# Editing an antibody Fv against a bacterial DUF4286 family protein

The surface that this antibody covered on its target, a bacterial DUF4286 family protein, was mostly helical. It ran from a cluster of acidic side chains past leucine, proline and histidine, with a neighbouring patch bearing tryptophan and arginine.

Target: MTEARGLLLVMIDIEPEHEEEFNRWYDEEHLPERLHCAGFLNARRFVAVEGSPKYLAIYELESAAVLEDEAYKRIEPPSTWTTRISRHFVSSLRNVYVEITPPPAPEPPVAQRP

Starting Fv: VH: EVQLQESGPSLVKPSQTLSLTCSVTGDDITYFFWSWIRKFPGNKLEYMGYIDYRGDTYYHPSLKSRISITRDTSKNQYYLQLNSVTTEDTATYYCASRLPYVWGAGTTVTVSS VL: DIVLTQSPATLSVTPGDSVSLSCRASQSVGSSLHWYQQKSHESPRLLIKYADSLGSGIPSRFSGSGSGTDFTLSINSVETEDFGMYFCQQIRNQRTTFGGGTKLEIK

In silico complex, binder last:
Amino acid sequence: MTEARGLLLVMIDIEPEHEEEFNRWYDEEHLPERLHCAGFLNARRFVAVEGSPKYLAIYELESAAVLEDEAYKRIEPPSTWTTRISRHFVSSLRNVYVEITPPPAPEPPVAQRP
Amino acid sequence: EVQLQESGPSLVKPSQTLSLTCSVTGDDITYFFWSWIRKFPGNKLEYMGYIDYRGDTYYHPSLKSRISITRDTSKNQYYLQLNSVTTEDTATYYCASRLPYVWGAGTTVTVSS
Amino acid sequence: DIVLTQSPATLSVTPGDSVSLSCRASQSVGSSLHWYQQKSHESPRLLIKYADSLGSGIPSRFSGSGSGTDFTLSINSVETEDFGMYFCQQIRNQRTTFGGGTKLEIK
Repeated sequence: MTEARGLLLVMIDIEPEHEEEFNRWYDEEHLPERLHCAGFLNARRFVAVEGSPKYLAIYELESAAVLEDEAYKRIEPPSTWTTRISRHFVSSLRNVYVEITPPPAPEPPVAQRP
Repeated sequence: EVQLQESGPSLVKPSQTLSLTCSVTGDDITYFFWSWIRKFPGNKLEYMGYIDYRGDTYYHPSLKSRISITRDTSKNQYYLQLNSVTTEDTATYYCASRLPYVWGAGTTVTVSS
Repeated sequence: DIVLTQSPATLSVTPGDSVSLSCRASQSVGSSLHWYQQKSHESPRLLIKYADSLGSGIPSRFSGSGSGTDFTLSINSVETEDFGMYFCQQIRNQRTTFGGGTKLEIK
């Protein structure tokens, strides 16, 4: 059995006057920097239509242990941009999870044809 | 509002070093990632590498033995150095912010005897 | 390397037509795919980020769709200013790559 999948979840409320810069920072630096670490399988961002915090980022991980790897440790300290924009976070939540449901069966390849 | 402008020679001889400068206005180069990208004759684009906010670099593996990307934060400039060029390095060279986001105007470099 | 294959290589249309441009990846890139426009004598301009998010200041006649390996850029009612080259880029990997481009030209 392989290790269970991991999930990194980050939720942030941002001061309204800094929201445009916050979204640029996420899309252009913060999200791809993490996605380029080995073991980060997927990264997606969401905006709330109801509830708070307003912004959600979800990272699928090969396992939770990915966050102990050298690749992630190298980029974990905040960048200059992260330092600047994080002063404007109203609230934030960062959680790490391990998947507890069985993984789905592998899907056949899309282009598999005789 | 961020603007990038490439400068350097338009003609370089084979076996020499190609040196380009990117001058950045409207943003501080101690923030973000700063890239070099080239477009070959025939419209093929190649991502060459970047220098990031820490001063750390990433280089395309096919170029790793020949490429150097550096910066001078006091001038708000970053630089491309490509050693031992051949005619196959003839291209339009772009500097760009991030991965990428904003591109410079581009500078055409011909490698010829 | 993740290879991006764009098709068709050239697409000839009349202004007002709606068109779709294809980008296919040799392996899954999730949603980590950008689209750029490059007109003659201009630098590339970001149109779509992360497969379907419109870039800043980009007209709503542009849209993107797809995930995994198959991606589409759609232009609803092509305008004369839209003719030029279109490139896709995957940013799934640090070793980011571009497609070979599609030329959109006037019929």

All structures here were computed models, and all binding outcomes were predictions drawn from them, not measurements. Residues are numbered sequentially along each chain, without an antibody numbering scheme. Each variant was built on, and compared with, the best design so far, called the incumbent.

## Heavy-chain Y31→Q

The Y31→Q variant looked like a worse binder than the starting design in the prediction. In CDR-H1, the tyrosine had rested against target T80, W81 and R84, whereas glutamine reached only T80. The backbone hydrogen bond between heavy-chain T30 and target T80 also went, as did heavy-chain contacts with target E29.

New contacts between light-chain R92 and target L41 did not compensate. A slim, flexible amide probably covered this patch less well than a flat ring, so the edit was dropped.

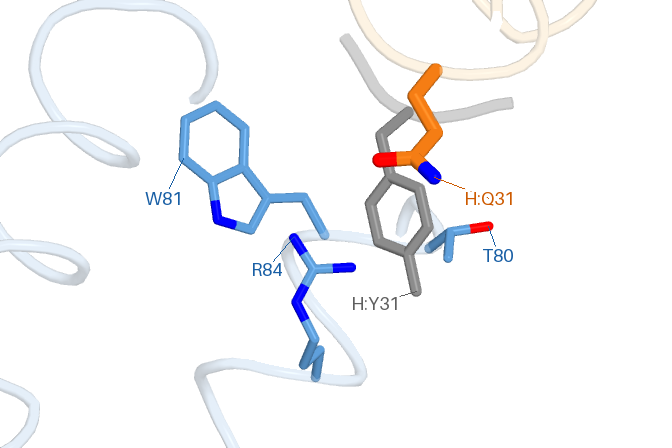
Heavy-chain Y31→Q beside target T80, W81 and R84, with the old side chain gray, the new one orange and target residues blue. In every panel, a dashed line is a polar contact in that particular model; the text counts only contacts that most of the models share.

## Heavy-chain F33→Y

Variant F33→Y behaved as an improved binder in the models. This CDR-H1 ring still lay against target E29 and E33, and its added hydroxyl hydrogen-bonded to E33. Tyrosine plausibly suited the acidic surface because it offered a donor without giving up the ring.

The surroundings shifted too. Heavy-chain R54 traded its salt bridge with target E33 for a hydrogen bond to the target R74 backbone, and heavy-chain Y53 lost its packing against E29 and E33. Light-chain R92 gained a hydrogen bond to the target L41 backbone. This variant became the incumbent.

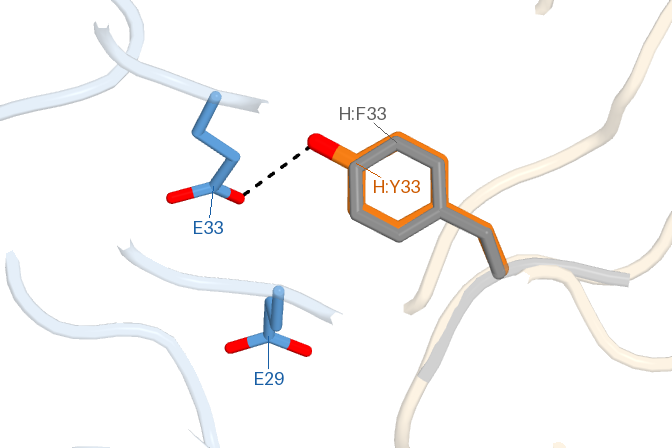
Heavy-chain F33→Y with target E29 and E33.

## Heavy-chain Y31→Q on the Y33 background

With Y31→Q applied to the new incumbent, predicted binding was reduced. Glutamine touched target T80 and this time hydrogen-bonded to R84, but the ring's packing against W81 and R84 was gone, along with the backbone bond from heavy-chain T30 to target T80. A polar contact apparently could not replace that coverage, and Y31 stayed.

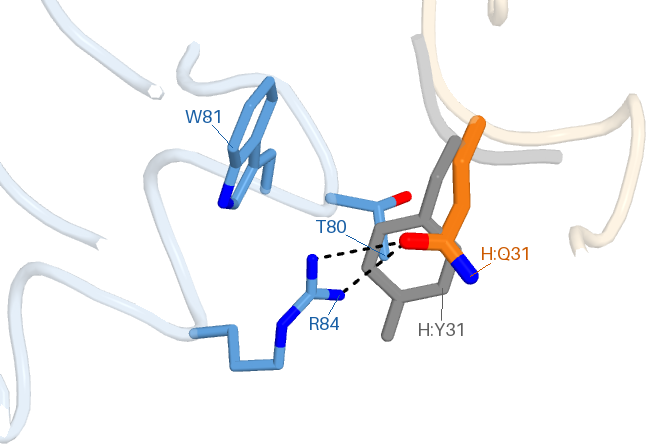
Heavy-chain Y31→Q near target T80, W81 and R84.

## Light-chain R92→S

For R92→S, the predicted consequence was that binding worsened sharply. The CDR-L3 arginine had lain along target L35 and hydrogen-bonded to the backbone of L35, F40 and L41. Serine was probably too short to reach those groups, although the variant could not be placed reliably enough to show its contacts. Arginine was retained.

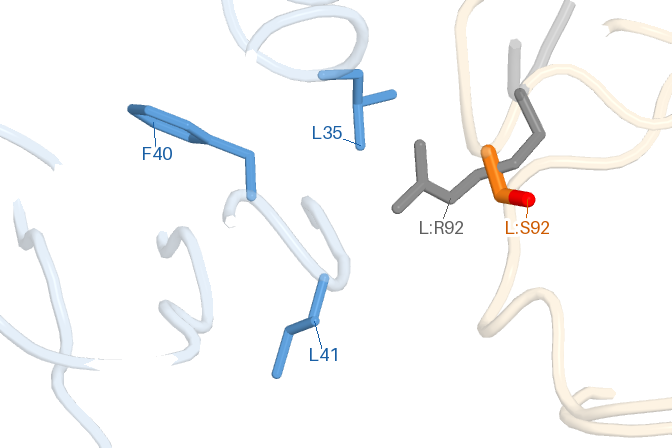
Light-chain R92→S with target L35, F40 and L41.

## Heavy-chain R98→G

The R98→G variant looked like neither a better nor a worse binder in the prediction. This CDR-H3 arginine had formed a salt bridge with target E28 in the starting design, while sitting near the like-charged target R24. In the incumbent it had no consistent contact, and glycine made none either.

Heavy-chain F32 picked up target E28 and E29, while hydrogen bonds from heavy-chain T30 and R54 and light-chain N93 disappeared. The arginine seemed to have contributed little, but removing it brought no advantage, so the incumbent stood.

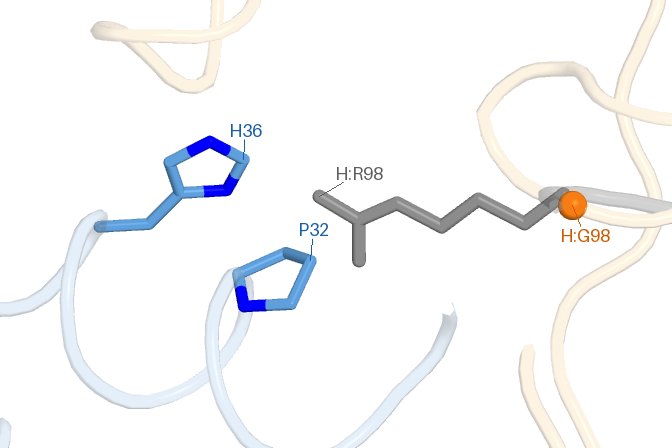
Heavy-chain R98→G near target P32 and H36.

## Light-chain Y50→R

Variant Y50→R behaved as a severely compromised binder in the models. The CDR-L2 tyrosine had pressed against target D27 and L31 and hydrogen-bonded to the D27 backbone. No trustworthy binding arrangement emerged with arginine, and the edit was discarded.

A positive charge might seem attractive beside D27, but light-chain K49 already paired with that aspartate. The ring's fit probably mattered more than extra charge.

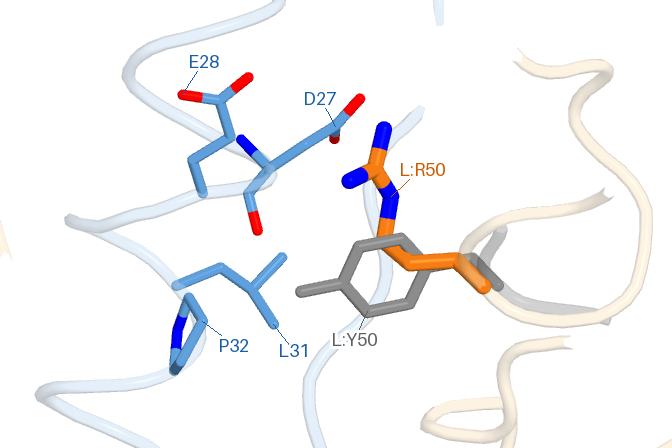
Light-chain Y50→R, overlaid on the earlier design's pose, with target D27, E28, L31 and P32.

## Light-chain Q94→G

With Q94→G applied, binding was predicted to be greatly reduced. The CDR-L3 glutamine had leaned against target H36, and the glycine variant had no dependable placement. That modest contact alone hardly explained so large a loss. Glycine may also have loosened the loop carrying light-chain R92. Q94 was kept.

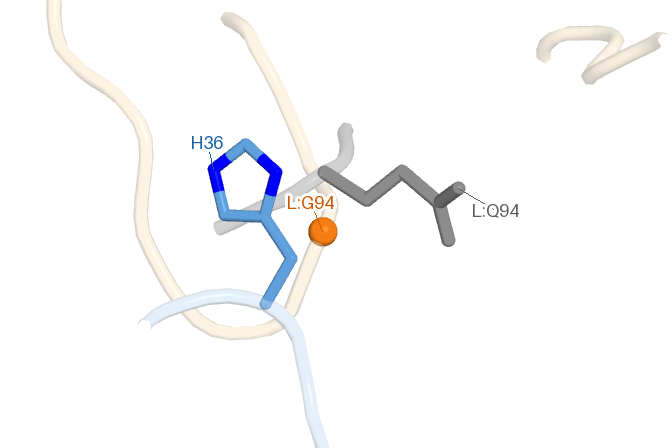
Light-chain Q94→G, superimposed on the earlier design's pose, beside target H36.

## Heavy-chain Y53→H

The computed effect of Y53→H was a steep decline in binding. In the incumbent, this CDR-H2 tyrosine hydrogen-bonded to target E33 and touched S79. Histidine is also aromatic and polar, but its shorter reach may have prevented it from spanning the two. The modelled complex was too uncertain to confirm this, and tyrosine remained.

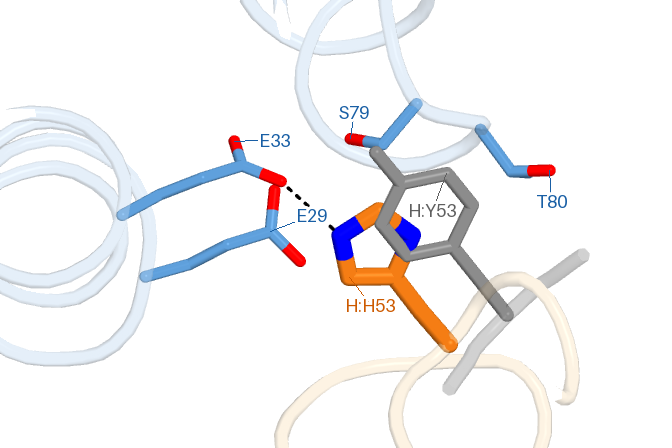
Heavy-chain Y53→H with target E29, E33, S79 and T80.

## Heavy-chain Y31→W

The Y31→W variant looked like a far worse binder in the prediction. No credible arrangement replaced the one in which tyrosine met target T80, W81 and R84. Taken with glutamine, this suggested that aromatic character alone was insufficient: the amide covered too little, and the larger indole may not have fitted. The edit was not adopted.

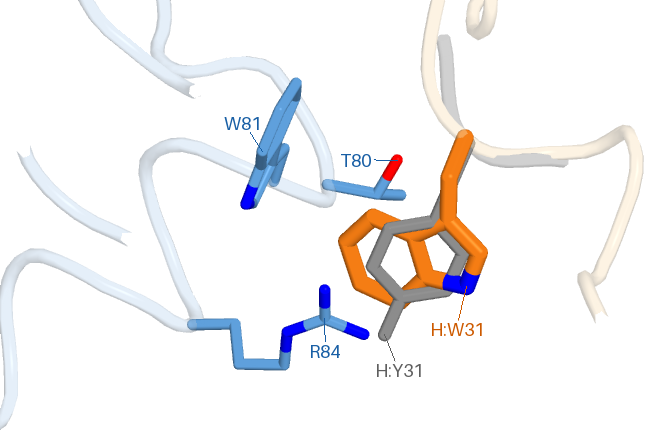
Heavy-chain Y31→W, placed on the earlier design's pose, with target T80, W81 and R84.

## Light-chain Y50→T

Variant Y50→T behaved as a much weaker binder in the models. Threonine kept a hydroxyl, but on a short, branched side chain that probably could neither reach the target D27 backbone nor cover L31. Its actual contacts were unresolved, and the incumbent was unchanged.

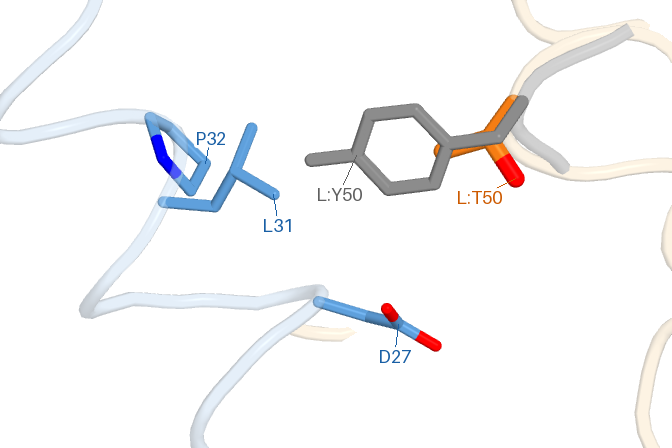
Light-chain Y50→T, overlaid on the earlier design's pose, with target D27, L31 and P32.

## Light-chain Y50→L

With Y50→L applied, expected binding was heavily reduced. Leucine might have complemented target L31, but it lacked both the flat face and the hydroxyl that tyrosine had presented to D27. The variant found no convincing position on the target, suggesting that hydrophobicity alone was not enough. It was set aside.

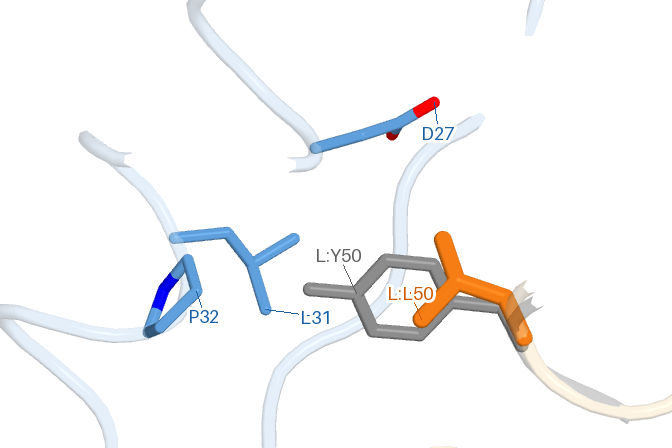
Light-chain Y50→L, superimposed on the earlier design's pose, with target D27, L31 and P32.

## Light-chain R92→D

For R92→D, the prediction was that binding deteriorated drastically. Arginine can donate hydrogen bonds to backbone carbonyls, the likely partners at target L35, F40 and L41. Aspartate is short and negative, and would present more oxygens to them instead. That mismatch was an inference, since the complex was poorly defined. R92 stayed.

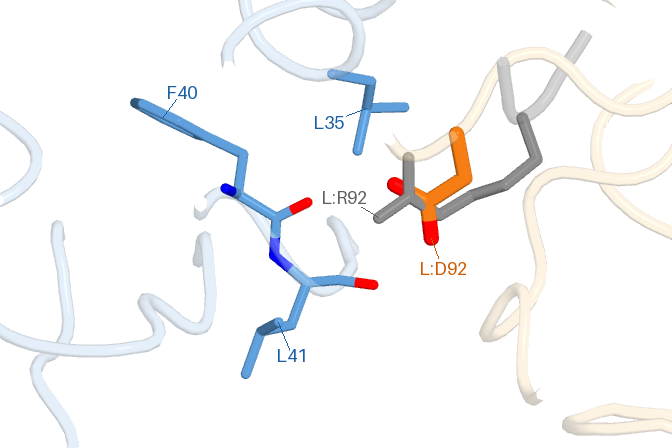
Light-chain R92→D with target L35, F40 and L41.

## Light-chain R92→Y

The R92→Y variant looked like a much poorer binder in the models. Tyrosine offered bulk for target L35, but its rigid ring and hydroxyl probably could not reproduce arginine's spread of backbone bonds. Like serine and aspartate, it yielded no reliable complex and was dropped. The site appeared to need reach and donors together.

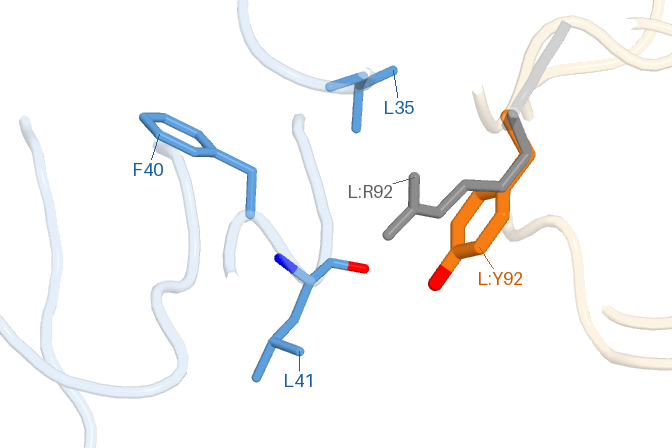
Light-chain R92→Y, placed on the earlier design's pose, with target L35, F40 and L41.

## Light-chain Y50→D

Variant Y50→D behaved as a badly compromised binder in the prediction. It removed the ring that had covered target L31 and put a carboxylate near target D27, leaving the binding arrangement uncertain. Repulsion may have contributed, but positive and neutral replacements had also fared very poorly, so the loss of tyrosine's shape and hydroxyl was the likelier common cause. Y50 was retained.

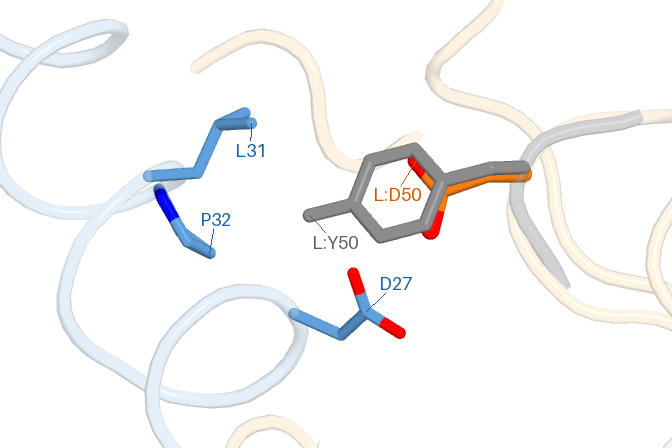
Light-chain Y50→D, overlaid on the earlier design's pose, with target D27, L31 and P32.

## Heavy-chain R98→Y

With R98→Y applied, predicted binding was enhanced. Where arginine had held no lasting contact, tyrosine settled against target P32, a favorable kind of pairing between aromatic and proline rings. Heavy-chain F32 gained target E28 and E29, while heavy-chain Y31 lost W81.

Glycine had produced the same F32 contacts without a net benefit, which pointed to the new ring as the likely source of the gain. The edit was carried forward.

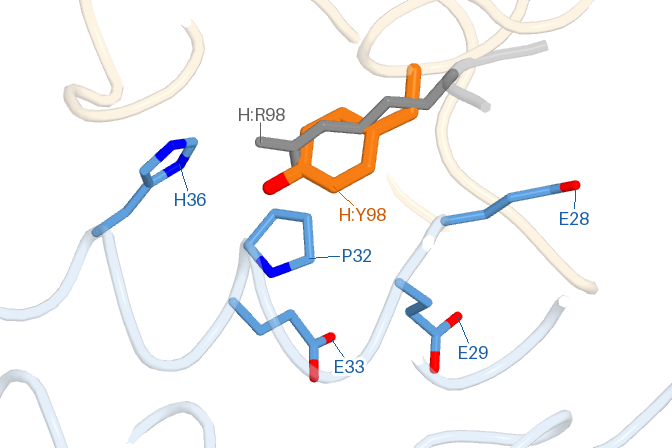
Heavy-chain R98→Y with target E28, E29, P32, E33 and H36.

## The resulting design

The best design carried heavy-chain F33→Y + R98→Y and an unchanged light chain. It was predicted to bind far better than the start, with a confidently modelled interface.

Its sequence: VH: EVQLQESGPSLVKPSQTLSLTCSVTGDDITYFYWSWIRKFPGNKLEYMGYIDYRGDTYYHPSLKSRISITRDTSKNQYYLQLNSVTTEDTATYYCASYLPYVWGAGTTVTVSS VL: DIVLTQSPATLSVTPGDSVSLSCRASQSVGSSLHWYQQKSHESPRLLIKYADSLGSGIPSRFSGSGSGTDFTLSINSVETEDFGMYFCQQIRNQRTTFGGGTKLEIK

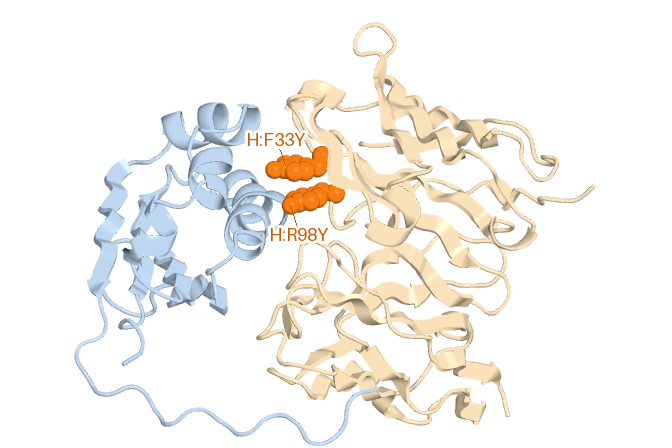
The whole final complex, with the target pale blue, the binder pale orange and the side chains that differ from the start as orange spheres.

## What this target wants from a binder

On the light chain, the predictions favored tyrosine at 50 against target D27 and L31, arginine at 92 for the backbone of target L35, F40 and L41, and glutamine over glycine at 94 beside target H36. Light-chain K49 supplied a salt bridge to target D27, though it was never varied.

On the heavy chain, they favored tyrosine at 33 to cover target E29 and hydrogen-bond to E33, and at 98 to meet target P32 alongside heavy-chain L99. Tyrosine was also preferred at heavy-chain 31 and 53, although in the final model these retained only their contacts with target T80 and S79, respectively.

The predictions argued against shrinking these side chains, enlarging heavy-chain Y31 to tryptophan, or trading a fitted ring for a charge simply because the target is acidic. The modelled gains came from adding a donor to a ring already in place, and from putting a ring where a side chain had been making no lasting contact.